# Mutating a minibinder against a helix-turn-helix regulator

The target is a helix-turn-helix transcriptional regulator from Halomonadaceae, or possibly one domain of it.

Target sequence: MSENERVEEQATVRLMRWPEVEEITGLSRSTLANMAANGRFPEPVQVSAHITAFLSTEVAAWFQELKARRVHYQGAGTWKRHGTSAQQSATPI

Starting minibinder, 86 residues: SPSEGLSPEERVERVIRIGPEDLPQLIAILEKAGLSSEADVVPLARSHVEIVMEELDVTDPADRERLRTFSVDFALRVMRARAAAA

Predicted starting complex, target first:
């Protein structure tokens, strides 16, 4: 199971690097860092003195929370991330 | 950069040292999240060493394979030691 859209509920725990997280979320590194600092995205873990990465289970949990919130918010609209990350500019507060 | 001025041998040694120092912290985080089986730890160890090898610019395939083996073996030893102490 390698497809992000079909992430297993019991996917193995791994470290996800910043470029991968940027790709699957469609958000820039600065946006992700700001959201993490404000409690709106999982905080990365320190892998070494100069490297941070994300726990895959925490990113998956964030997607589950986003999916639940998006269903509530987008009763009439576009809930997928097709067409880029423009809808992400209306991040929850 | 973390690899600046390091020979290939020094880069390999740095990866070996970082694994023991960082992996117990990552394992403890997993345990707090309720993910403590060996099935969870192996892929974590693999992803961890890939990240560190890339950051330290370890490119020799034989070195990379040895470090993958080392990291998985170390993580399994850590988990077994923690289970035995419990």
């Amino acid at each position: 199971m390698s497809e992000n859209e079909r992430v297993e509920e019991q996917a193995t725990v791994r470290l996800m690097r910043w470029p991968e997280v940027e790709e699957i979320t469609g958000l820039s590194r600065s946006t992700l860092a700001n959201m993490a600092a404000n409690g709106r995205f999982p905080e990365p873990v320190q892998v070494s003195a100069h490297i941070t990465a994300f726990l895959s289970t925490e990113v998956a949990a964030w997607f589950q929370e986003l999916k639940a919130r998006r269903v509530h918010y987008q009763g009439a609209g576009t809930w997928k991330r097709h067409g880029t990350s423009a809808q992400q500019s209306a991040t929850p507060i | 950069s973390p690899s600046e001025g390091l020979s290939p041998e020094e880069r390999v040694e740095r990866v070996i040292r970082i694994g023991p120092e960082d992996l117990p912290q990552l394992i403890a985080i997993l345990e707090k999240a309720g993910l403590s089986s060996e099935a969870d730890v192996v892929p974590l160890a693999r992803s961890h060493v890939e990240i560190v090898m890339e950051e330290l610019d370890v490119t020799d395939p034989a070195d990379r394979e040895r470090l993958r083996t080392f990291s998985v073996d170390f993580a399994l030893r850590v988990m077994r030691a923690r289970a035995a102490a419990a």

The target's site includes loop residues T12 to L15 and R17, the strands and connecting loop from V45 to I51, strand residue L55, and helical T57 and E58.

All structures and binding outcomes here are computer predictions, not measurements. Each trial makes one mutation in the template, the best design so far. The starting binder cannot be placed reliably on the target.

## Trial 1: V78T

In which direction does V78T shift affinity?

Result: Neither; predicted affinity is about the same. This helix 3 mutation adds a hydroxyl and leaves the binder's placement uncertain. It is not kept.

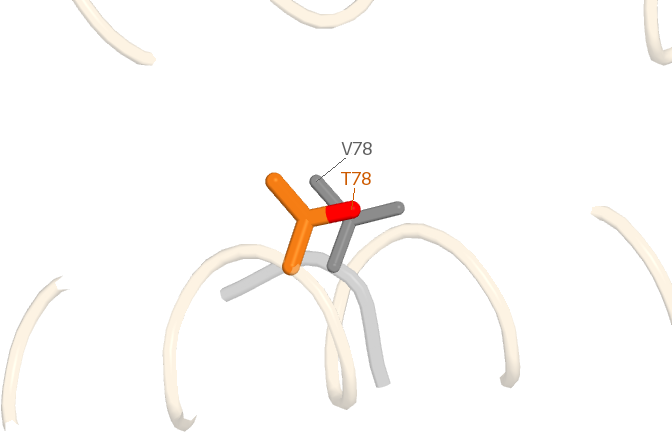
V78T, overlaid on the new pose, has its old side chain in gray and its new one in orange, with no target residue (blue in other close-ups) near enough to draw. Here and below, any dashes link polar atoms that lie close in one sampled model; the discussion ignores those that don't recur across predictions.

## Trial 2: S47M

Is binding increased, decreased or unchanged by S47M?

Result: Decreased, in the prediction. Methionine replaces a small polar residue on helix 2, but neither design docks reliably, so contacts cannot explain the loss.

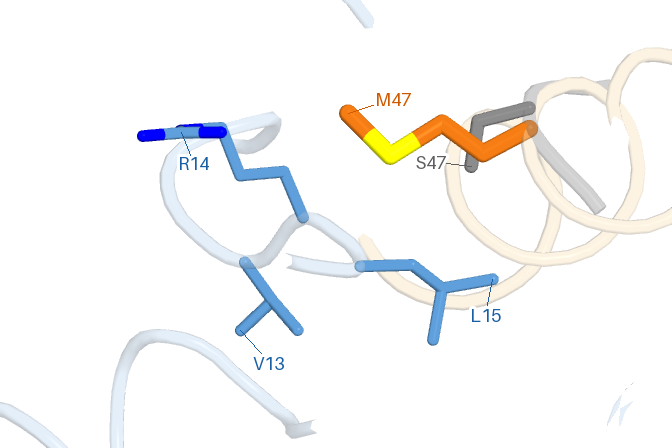
S47M is overlaid on the new pose beside target V13, R14 and L15.

## Trial 3: I51E

How is binding affected by I51E?

Result: Negatively, as modelled. A hydrophobic helix 2 residue becomes acidic, again without a trustworthy pose to interpret. The template stays.

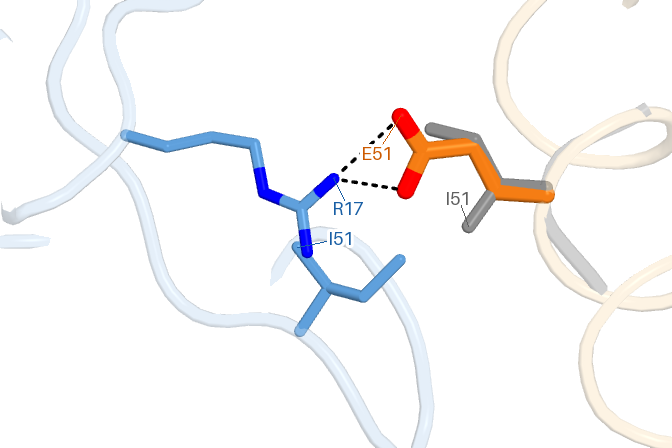
Binder I51E is overlaid on the new pose beside target R17 and I51.

## Trial 4: D40L

Does D40L damage the interface?

Result: No, binding is expected to hold. The new helix 2 leucine touches target V13, but brings no clear advantage and is not kept.

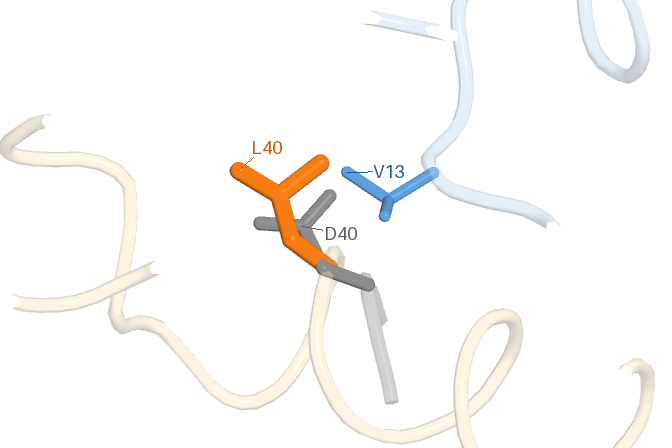
D40L appears with target V13.

## Trial 5: S47Q

Does S47Q help or hurt?

Result: Neither, by prediction. Placement is uncertain with either serine or glutamine, so the starting design remains the template.

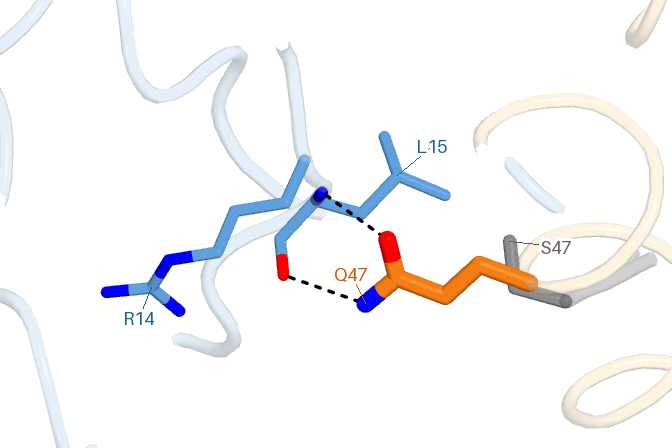
S47Q is overlaid on the new pose beside target R14 and L15.

## Trial 6: D22Y

Which way does D22Y move affinity?

Result: Upward; predicted affinity rises greatly. The binder now has a defined pose, yet its new helix 1 tyrosine makes no consistent target contact, so direct contacts do not explain the gain. D22Y joins the template.

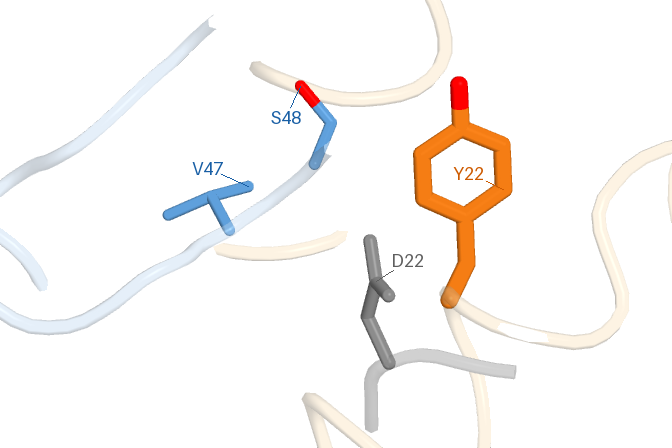
D22Y appears with target V47 and S48.

## Trial 7: K32R

Does K32R leave binding increased, decreased or unchanged?

Result: Increased, as computed. On helix 1, lysine lies against target V45, L55 and E58, forming a salt bridge with the last. Arginine keeps the bridge and both hydrophobic neighbors, and adds a hydrogen bond to the backbone of target E43. Its extra hydrogen-bond donors may account for the gain. K32R is carried forward.

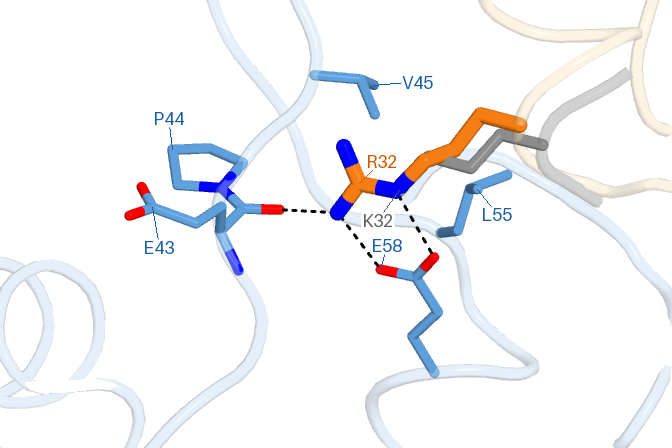
K32R appears with target E43, V45, L55 and E58.

## Trial 8: Q25I

What does Q25I do to binding?

Result: Very little, by prediction. The helix 1 glutamine touches target Q46 and V47. Isoleucine also reaches target S48, but binder I29 loses target V45. These changes may cancel out, and Q25 stays.

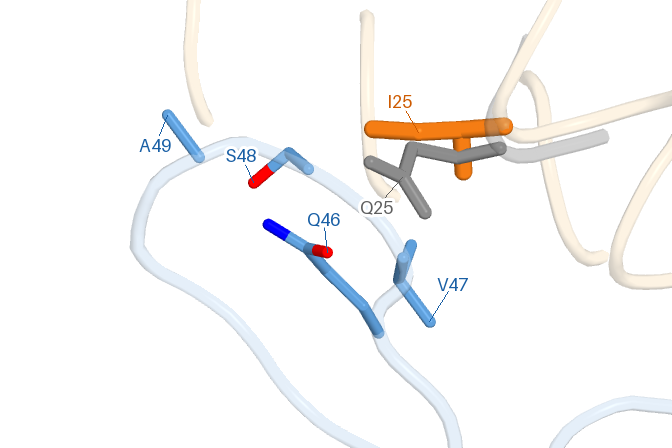
Q25I appears with target Q46, V47, S48 and A49.

## Trial 9: I51Y

Does I51Y harm the interface?

Result: Yes, predicted binding suffers badly. Binder I51 nestles among target L15, R17, V47 and I51. Tyrosine gains a hydrogen bond to the L15 backbone but loses target I51. The ring probably fits this patch less well than a branched aliphatic chain, and is not kept.

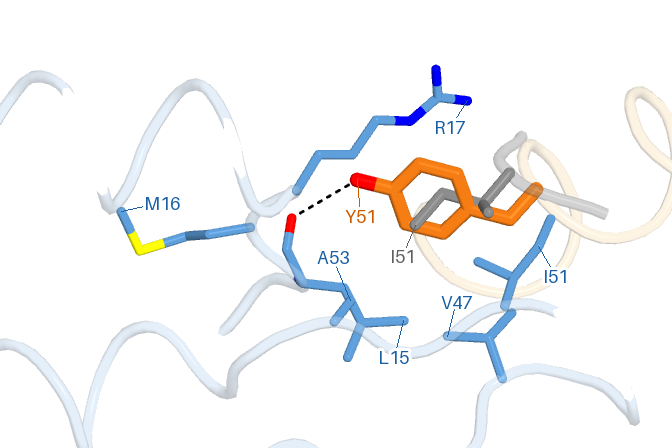
Binder I51Y appears with target L15, R17, V47 and I51.

## Trial 10: L44F

Is L44F a help or a hindrance?

Result: A large hindrance to modelled binding. On helix 2, both side chains meet target V13, R14, L15 and L55, but phenylalanine loses a backbone-to-backbone hydrogen bond with V13. Binder I29 also loses target L15, and binder D40 loses V13. The bulkier ring may wedge the chains apart. L44 stays.

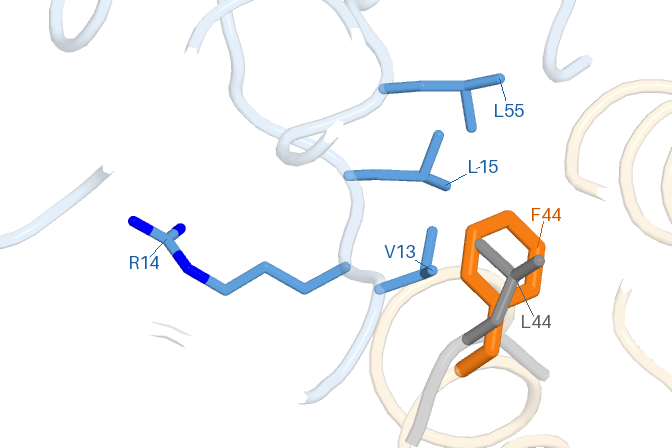
L44F appears with target V13, R14, L15 and L55.

## Trial 11: S47L

In which direction does S47L shift affinity?

Result: Downward; predicted affinity drops sharply. Leucine keeps serine's contacts with target R14 and L15 but loses its hydrogen bond to the L15 backbone, a plausible cause. The pose also shifts: binder I18 and Y22 meet the target, while Q25 loses target Q46 and V47, and binder I29 loses target L15. S47 stays.

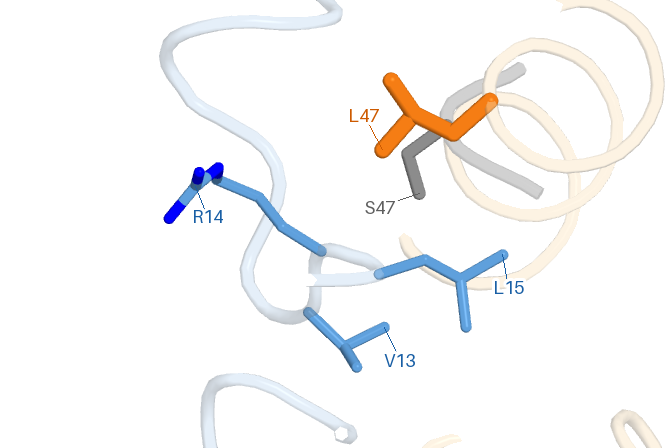
S47L is overlaid on the new pose beside target V13, R14 and L15.

## Trial 12: I29K

Would you class binding after I29K as increased, decreased or unchanged?

Result: Increased, in the prediction. The helix 1 isoleucine touches target L15 and V45. Lysine instead lies along target V45 and L55 and forms a salt bridge with E58, so its hydrocarbon stem and charged tip appear to suit this spot.

The pose shifts too. Binder Y22 takes over target Q46 and V47 from binder Q25, binder I18 reaches target S48, and binder R32 loses its hydrogen bond to target E43. I29K joins the template.

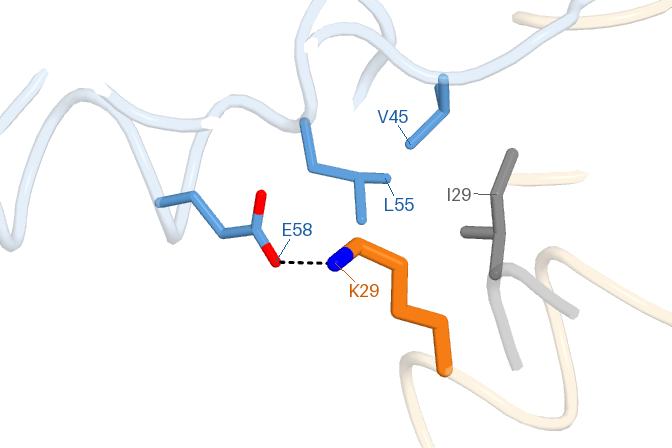
I29K is overlaid on the new pose beside target V45, L55 and E58.

## Trial 13: H48W

How does binding respond to H48W?

Result: Hardly at all, as computed. At this helix 2 position, both rings rest against target L15 and V47 and hydrogen-bond to the V47 backbone, probably because each offers an NH group. Binder I18 loses target S48 without evident cost. The template keeps histidine.

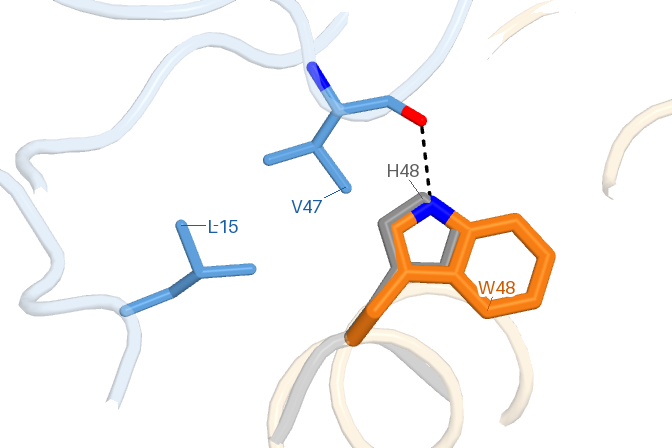
H48W appears with target L15 and V47.

## Trial 14: I51K

Does I51K damage the interface?

Result: Yes, binding is expected to suffer greatly. Lysine gains a hydrogen bond to the target L15 backbone, but gives up target V47 and I51 and brings positive charge near target R17. The pose shifts, and binder L30 loses target L55. Lost hydrophobic contact and repulsion probably both contribute. Isoleucine stays.

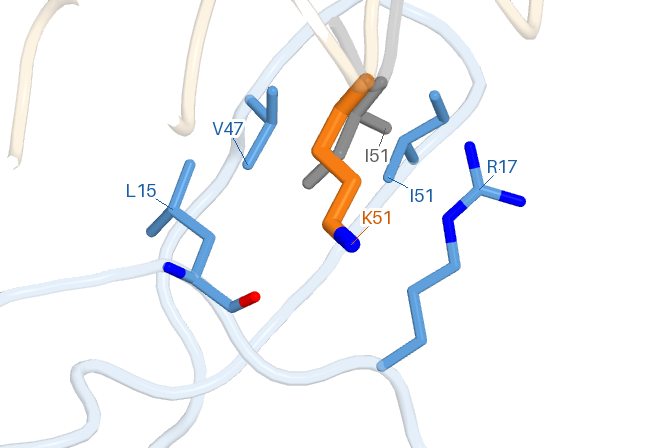
Binder I51K appears with target L15, R17, V47 and I51.

## Trial 15: P43S

Does P43S help or hurt?

Result: Neither; predicted binding is similar. The helix 2 proline touches target T12, whereas serine meets target V13 and hydrogen-bonds to its backbone. Binder D40 gains target V13 while binder L30 loses target L55. The trade seems even, and the template is unchanged.

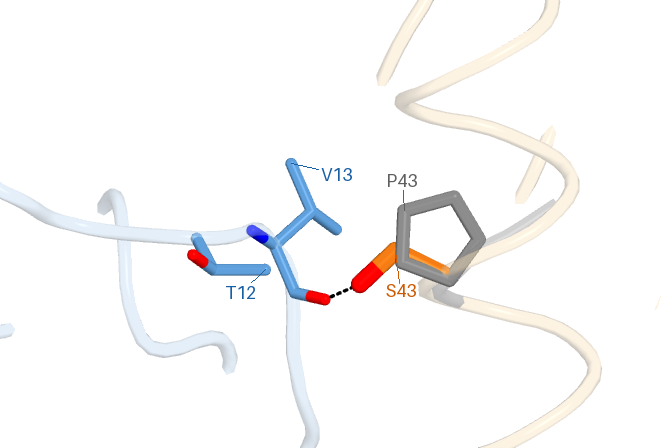
P43S appears with target T12 and V13.

## Trial 16: S47E

Which way does S47E move affinity?

Result: Downward; predicted affinity falls steeply. Serine touches target R14 and hydrogen-bonds to the L15 backbone, but with glutamate the binder no longer docks reliably. Despite the nearby arginine, a long acidic side chain may fit poorly against this backbone. It is not kept.

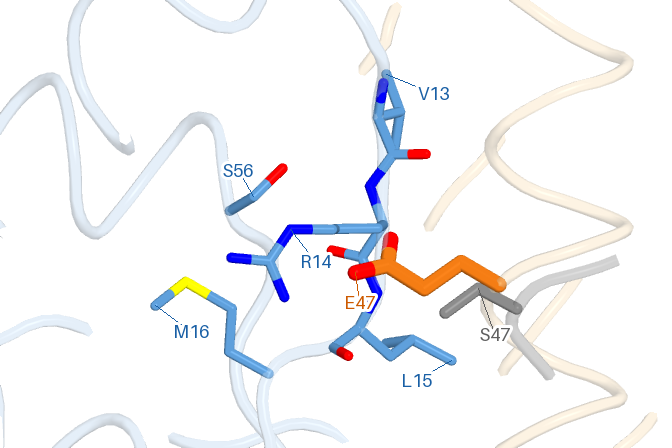
S47E is overlaid on the template's pose beside target V13, R14, L15, M16 and S56.

## The resulting design

The best design is D22Y+I29K+K32R. It is predicted to bind far better than the start, with a confidently modelled interface.

Final sequence: SPSEGLSPEERVERVIRIGPEYLPQLIAKLERAGLSSEADVVPLARSHVEIVMEELDVTDPADRERLRTFSVDFALRVMRARAAAA

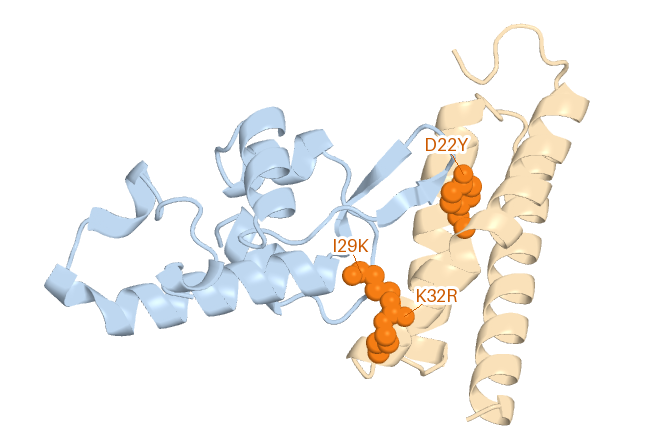
The final complex shows the target in pale blue, the binder in pale orange and the D22Y+I29K+K32R side chains as orange spheres.

## What does this target want from a binder?

On binder helix 1, the predictions favor tyrosine over aspartate at position 22. Although it initially lacks steady contacts, in the final complex it touches target Q46, V47 and S48 and hydrogen-bonds to the A49 backbone. They also favor long, positive side chains at 29 and 32, near target E58, though only K29 shows the salt bridge in the final model. Binder I18, L26, L30 and loop residue L35 add nonpolar contact.

On helix 2, the predictions favor leucine at 44 against target V13 and L15, serine at 47 bonding to the L15 backbone, and isoleucine at 51 against target L15, V47 and I51. Position 48 accepts either hydrogen-bonding ring tried, and 43 accepts proline or serine. Binder E54 pairs with target R17 and binder E55 hydrogen-bonds to target S48, though neither is tested.

The predictions disfavor phenylalanine at 44, tyrosine or charged residues at 51, and methionine, leucine or glutamate at 47, where glutamine's neutral result comes from a binder with no reliable pose. Overall, they favor preserving helix 2's aliphatic fit and its existing hydrogen bonds to the target's backbone.